The target was a bacterial lipocalin-like domain-containing protein, or possibly one domain of it.

Target sequence: MTNPLDGKYRITSTTSYQGPIEKRSDGETEIRDGKTSRIDDAKCKWTSTFEILNDNEVKMTSVADPTNSAIDFLLTAPDGTPTREVTTYVANLKLSRKGDDKIQMSGQIHYGSDVVFLTMRKIGP

Starting nanobody (both chains are numbered sequentially, without antibody numbering): QVQLVESGGRLVQTGGSLRLSCAASGDVSGILYMGWFRQAPGKEREFVAAIDWSDGTTYYADSVAGRFTISRDNAKNTVALQMNSLKPEDTAIYYCAAAAIDEDDELEFYWGQGTQVTVSS

In silico complex, binder last:
């Protein structure tokens, strides 16, 4: 099944967080069947799903699974609580489209006292 | 580059009100969000409020929701924070912040120098 958002994307992000572990996620990724998956530098597995809500909004649901991370690694839950549990983050992204080739999404994710602003720009099929 | 200049911080009594202002200058065409963070002595800097520059959608930390109102003046690239029902725990340095996308589609975070708000009993 093809999802309208499927394709290759460039992610850029910035954050208010200034702790010892960098949390920027700039790079390239693919959305296939409305999903993407990656493993971060802490070996935490991230699986995200993307649901178009209307012409201007996408719901992104991201699940972080720290099972394979170091024993002392902790995620920051949306409420700011440190945790080793599988954790879900939800963001509404603003969708900008100029045909199927010029898709951009932007939004913010809150982690306790901090925020990550991000953009995703489609760069290929 | 975006430059941010805050104003309006001062000493106020518990239950009082105060309005902070922040003017953006420089490469302001890429601003996606403007907002406020605060840092109390011995604490981490924390999110207070933000406004989406394109459509005016506002976001608030739970600790200030219903008491603070963020607003914008797009013609002057200015954001304001109206703070009502102030409490001693609102005492902090308040920082204006902006997230802006540059010509290379890279998102950058910009900070002002801060303005001190002190809420006395």
């Amino acid at each position: 099944m093809t999802n309208p958002l499927d394709g290759k994307y460039r992610i850029t992000s910035t954050t208010s967080y200034q702790g010892p572990i960098e949390k920027r996620s700039d790079g390239e990724t693919e959305i296939r069947d409305g999903k993407t998956s990656r493993i971060d530098d802490a070996k935490c597995k991230w699986t995200s799903t993307f649901e178009i809500l209307n012409d201007n909004e996408v719901k992104m649901t991201s699940v972080a699974d720290p099972t394979n991370s170091a024993i002392d690694f902790l995620l920051t839950a949306p409420d700011g609580t440190p945790t080793r549990e599988v954790t879900t983050y939800v963001a509404n992204l603003k969708l900008s489209r100029k045909g199927d080739d010029k898709i951009q999404m932007s939004g913010q994710i809150h982690y306790g006292s901090d925020v990550v602003f991000l953009t995703m720009r489609k760069i290929g099929p | 580059q975006v430059q941010l200049v805050e104003s309006g911080g001062r000493l106020v009594q518990t239950g009082g009100s105060l309005r902070l202002s922040c003017a953006a200058s420089g490469d302001v065409s890429g601003i996606l969000y403007m907002g406020w963070f605060r840092q109390a002595p011995g604490k981490e800097r924390e999110f207070v409020a933000a406004i989406d520059w394109s459509d005016g959608t506002t976001y608030y930390a739970d600790s200030v929701a219903g008491r603070f109102t963020i607003s914008r003046d797009n013609a002057k690239n200015t954001v304001a924070l109206q703070m009502n029902s102030l409490k001693p725990e609102d005492t902090a340095i308040y920082y204006c912040a902006a997230a802006a996308i540059d010509e290379d589609d890279e998102l950058e975070f910009y900070w002002g120098q801060g303005t001190q708000v002190t809420v006395s009993s």

All structures and outcomes described here were computed, and none was measured experimentally.

The first trial introduced Y33L and L107E into the starting nanobody and was computed to be highly unfavorable. In the parent, meaning the leading design at the time, Y33 in CDR1 lay against target F117. L107 in CDR3 rested on target S13, T14, F117 and L118, and its backbone hydrogen-bonded to T12. The variant could not be placed reliably. Burying a charge on this uncharged patch was a plausible cause, although the two edits were not separated.

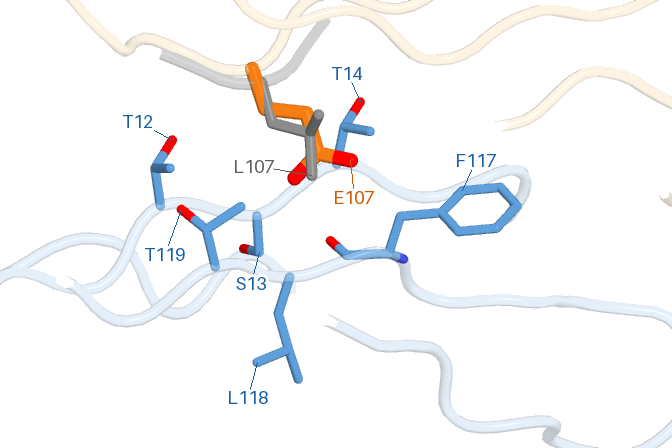
L107E, laid onto the parent's pose, beside target T12, S13, T14, F117, L118 and T119, with the old side chain gray, the new one orange and target residues blue. Each close-up shows one of several predicted models, with close polar atoms joined by dashes; only those that persist from model to model count as bonds in the text.

Y33N, tried next on the same parent, was predicted to be harmless. Asparagine still reached target F117, while binder D52 lost its contact and salt bridge with target K94. An aromatic ring thus seemed dispensable at position 33, but with no gain the edit was not kept.

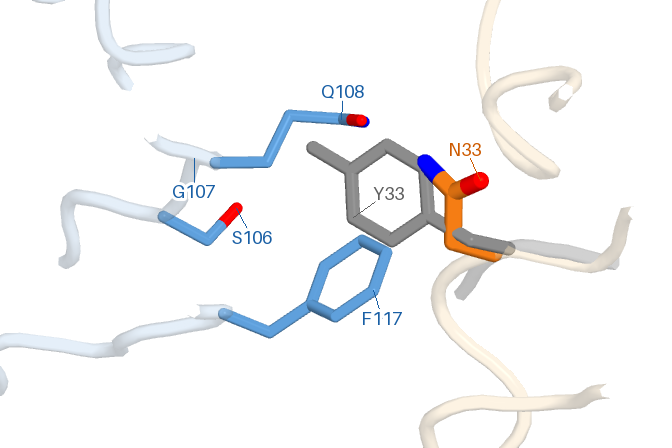
Y33N beside target S106, G107, Q108 and F117.

With L32I, the modelled interface deteriorated sharply. L32 in CDR1 had only grazed target T119, yet the variant had no dependable binding arrangement. So slight a contact did not explain the result; isoleucine, which branches nearer the backbone, may have disturbed the loop's shape.

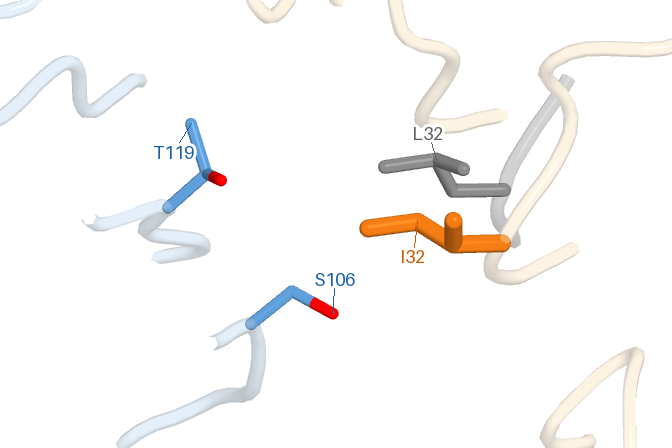
L32I beside target S106 and T119.

The CDR3 edits I101L and E108N together made predicted binding stronger, and this variant became the parent. Position 101 exchanged a glancing contact with target T119 for one with T12, and position 108 stayed marginally in touch with T14. These contacts offered little explanation. Removing a negative charge from an acidic loop may have helped, but neither edit could be credited alone.

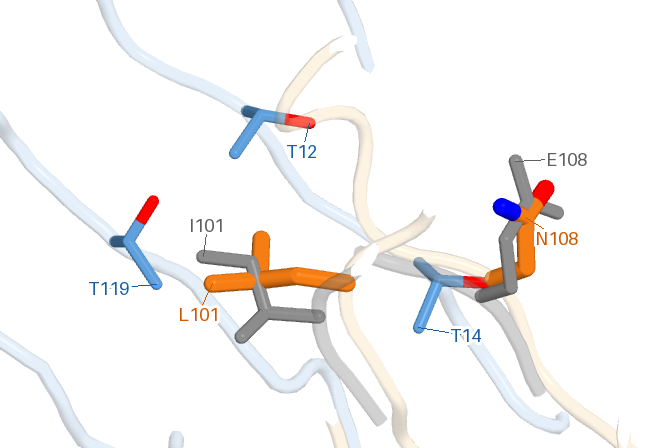
I101L and E108N beside target T12, T14 and T119.

Combining A99F with the reversion N108E was predicted to be very harmful. A99 in CDR3 had sat against target F117, and N108 had brushed T14; afterwards no reliable complex emerged. Phenylalanine may have been too large for the space alanine filled. The restored glutamate could have contributed, although the starting design had bound with it in the model.

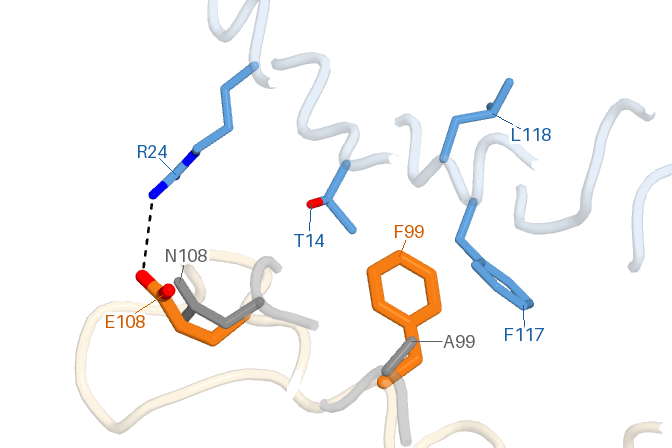
A99F and N108E beside target T14, R24, F117 and L118.

S29D with L107A was computed to be strongly unfavorable. S29 in CDR1 had made no lasting contact, whereas L107 covered target T12, S13, T14, F117 and L118. The variant's position on the target was uncertain. Loss of the leucine's nonpolar bulk was the likelier cause, though an effect of the new aspartate could not be excluded.

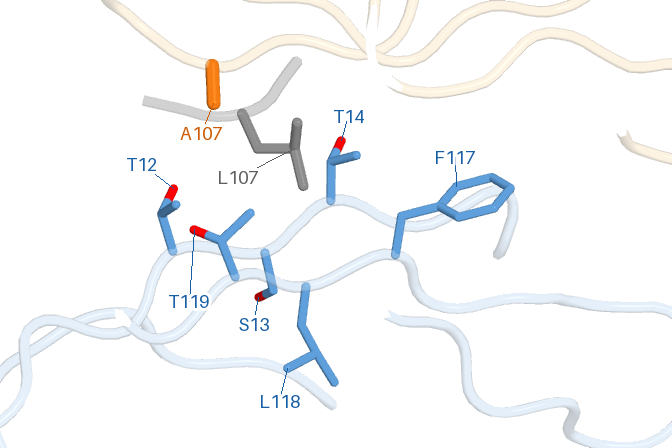
L107A, laid onto the parent's pose, beside target T12, S13, T14, F117, L118 and T119.

When L107A was paired with Y33F instead, predicted binding was much weaker. Alanine touched only target T12 and lost the backbone hydrogen bond. In this parent Y33 contacted target G107 and hydrogen-bonded to its backbone, but phenylalanine, lacking the hydroxyl, kept only the contact with F117. Target V115 also exchanged binder F109 for F47 as a neighbor. The recurrence of L107A pointed toward the missing leucine, without isolating it.

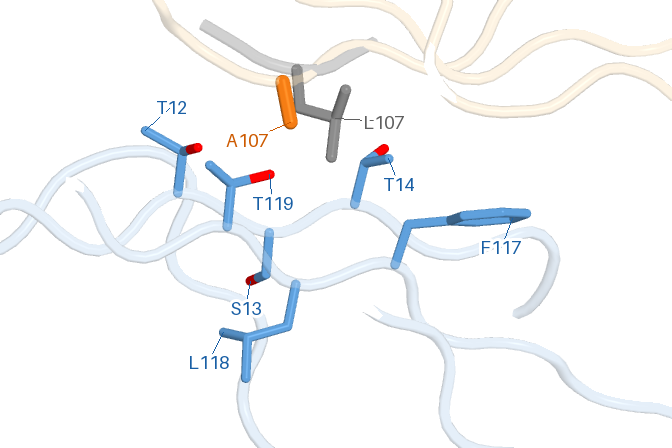
L107A beside target T12, S13, T14, F117, L118 and T119.

Y59F in CDR2 left the modelled interface about as good as before. Either ring lay against target Q108, and binder S54 gained a hydrogen bond to target K94. The tyrosine hydroxyl apparently contributed little, and the parent was retained.

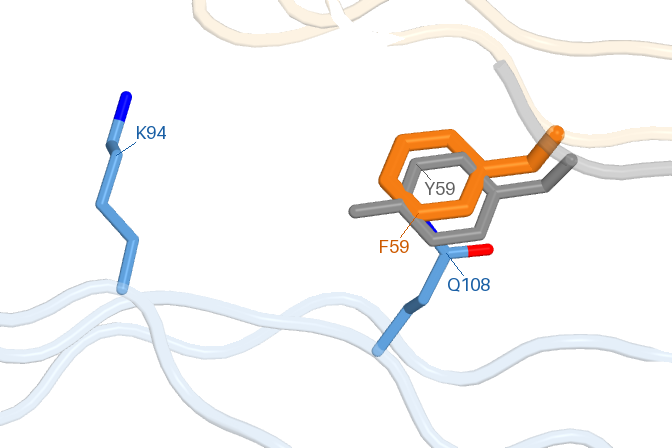
Y59F beside target K94 and Q108.

L107P was predicted to be severely harmful. The leucine's contacts and its backbone hydrogen bond to target T12 gave way to a complex that could not be modelled with confidence. Proline has less reach, restricts the backbone and lacks an amide hydrogen, any of which could matter beside a target strand. This single edit showed that position 107 was sensitive on its own.

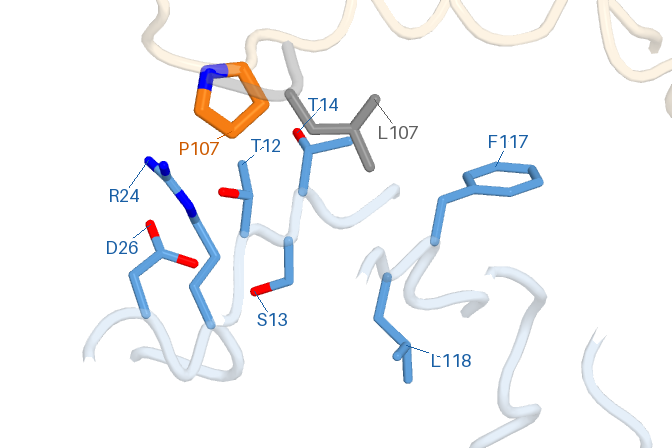
L107P beside target T12, S13, T14, R24, D26, F117 and L118.

The CDR2 edit T57D was computed to be favorable and was carried forward. Threonine had hydrogen-bonded to target K94, and aspartate formed a salt bridge with it. The new carboxylate joined binder D52 and D55 around that lysine, so better charge complementarity was the likely source of the gain.

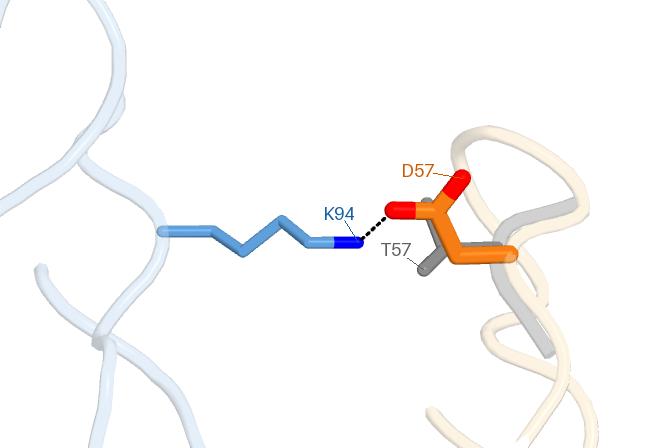
T57D beside target K94.

Changing the same position again, with D57W, made the modelled interface deteriorate greatly. The salt bridge to target K94 disappeared, and tryptophan merely skimmed the target's E57. Binder S54 gained a hydrogen bond to K94, but binder E106 lost its hydrogen bond to target T12, and F109 left target V115. Together with the threonine and aspartate results, this suggested that the site suited a small polar group able to engage the lysine, preferably an acidic one.

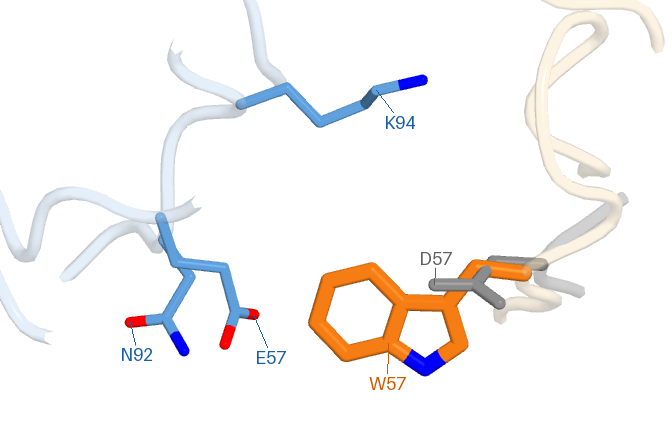
Binder D57W beside target E57, N92 and K94.

Y59T and F109L, introduced together, were predicted to be helpful and gave the next parent. T59 hydrogen-bonded to target Q108, where tyrosine had simply rested against it. In CDR3, L109 preserved the backbone hydrogen bond to target T14 and the contacts with T14, T15, S16 and F117. It did not reach V115, which framework residue F47 now touched. The gain might have come from the new hydrogen bond, a better fit of leucine, or both.

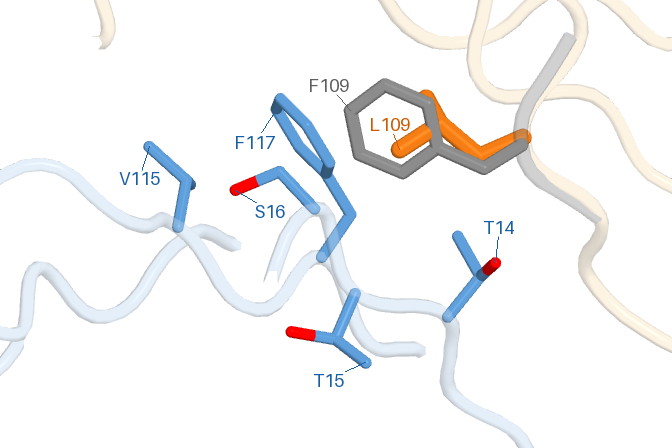
F109L beside target T14, T15, S16, V115 and F117.

After Y33S, predicted binding was essentially unchanged, and the edit was not adopted. Serine still met target F117 but lost the contact and hydrogen bond with G107. Binder D52 and D55 settled against target K94, although the D52 salt bridge was lost. Binder D57 also approached the like-charged target E57, and L109 left target T15. As with asparagine, a small polar residue sufficed at position 33, suggesting that the G107 bond was optional.

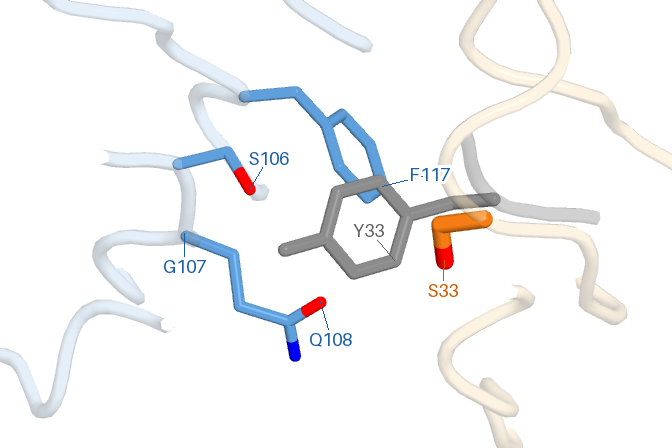
Y33S beside target S106, G107, Q108 and F117.

The pair D105M and L109V was computed to be markedly unfavorable. Position 105 in CDR3 only brushed target T12 and R121, before and after. V109, however, retained just the contact with target T14, losing the backbone hydrogen bond and the reach to T15, S16 and F117. Valine was probably too short to replace leucine or phenylalanine, though removing an acid near R121 may have added to the loss.

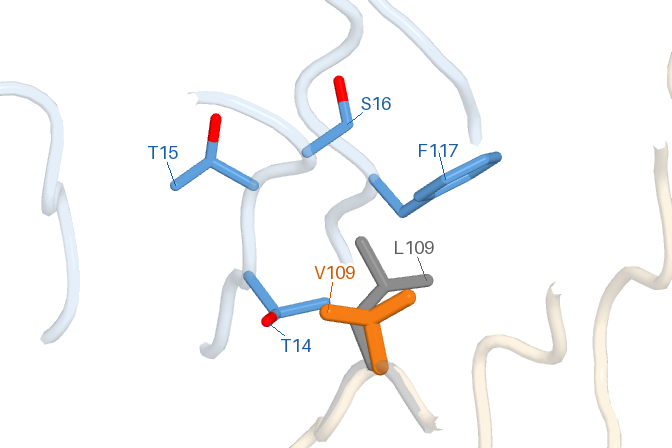
L109V beside target T14, T15, S16 and F117.

With L107N and N108S, predicted binding was far weaker. The nanobody adopted a different pose, in which N107 had no persistent contact with the target. S108, replacing a residue that had grazed target T14, hydrogen-bonded to target Q104 and lay against T119. These contacts belonged to a poorer arrangement, which plausibly arose because polar asparagine could not anchor the loop as leucine had.

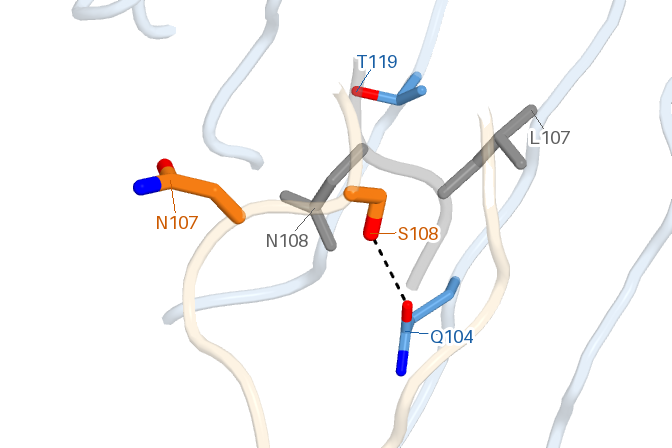
L107N and N108S beside target Q104 and T119, with the parent laid onto the new pose.

Y33G combined with L109Y was predicted to be highly harmful. In the parent, Y33 had engaged target G107 and F117, and L109 had lain along T14 to S16 and against F117; the variant found no well-defined placement. Ring size alone was an unlikely cause, since phenylalanine had fitted at position 109. The tyrosine hydroxyl may have been poorly accommodated, or glycine may have loosened CDR1 and removed a contact that even serine supplied.

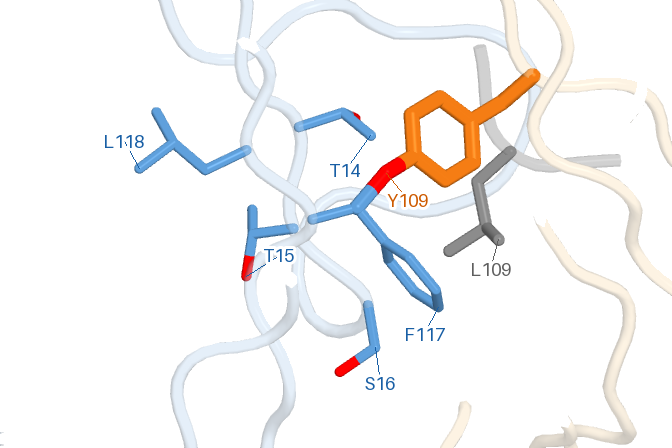
L109Y beside target T14, T15, S16, F117 and L118.

The best design overall therefore carried T57D, Y59T, I101L, E108N and F109L. Its interface was modelled with confidence, and its predicted binding was much stronger than that of the starting nanobody.

Final sequence: QVQLVESGGRLVQTGGSLRLSCAASGDVSGILYMGWFRQAPGKEREFVAAIDWSDGDTTYADSVAGRFTISRDNAKNTVALQMNSLKPEDTAIYYCAAAALDEDDELNLYWGQGTQVTVSS

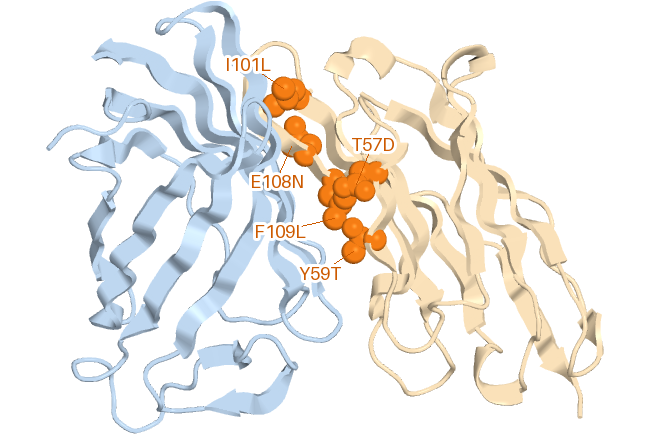
The final complex, with the target pale blue, the binder pale orange and side chains that differ from the start as orange spheres.

Against this target, the predictions favored a CDR3 that laid nonpolar side chains across T12 to S16, F117 and L118, with backbone hydrogen bonds to T12 and T14. Leucine was preferred at binder position 107, leucine or phenylalanine fitted at 109, and a small alanine remained at 99. In CDR2, the predictions favored acidic residues around target K94, as supplied by D52, D55 and D57. Threonine at 59, bonded to target Q108, belonged to a favorable pair of edits, as did L101 and N108. Binder position 33 accepted tyrosine, asparagine or serine against target F117. Framework residues F37, R45, E46, F47 and W111 completed the interface around target S16, Q18, H110, S113 and V115, but were never varied.

The predictions argued against proline at binder position 107, tryptophan at 57 and isoleucine at 32. With less certainty, because the edits came in pairs, they also disfavored alanine, asparagine or glutamate at 107, valine or tyrosine at 109, phenylalanine at 99 and glycine at 33.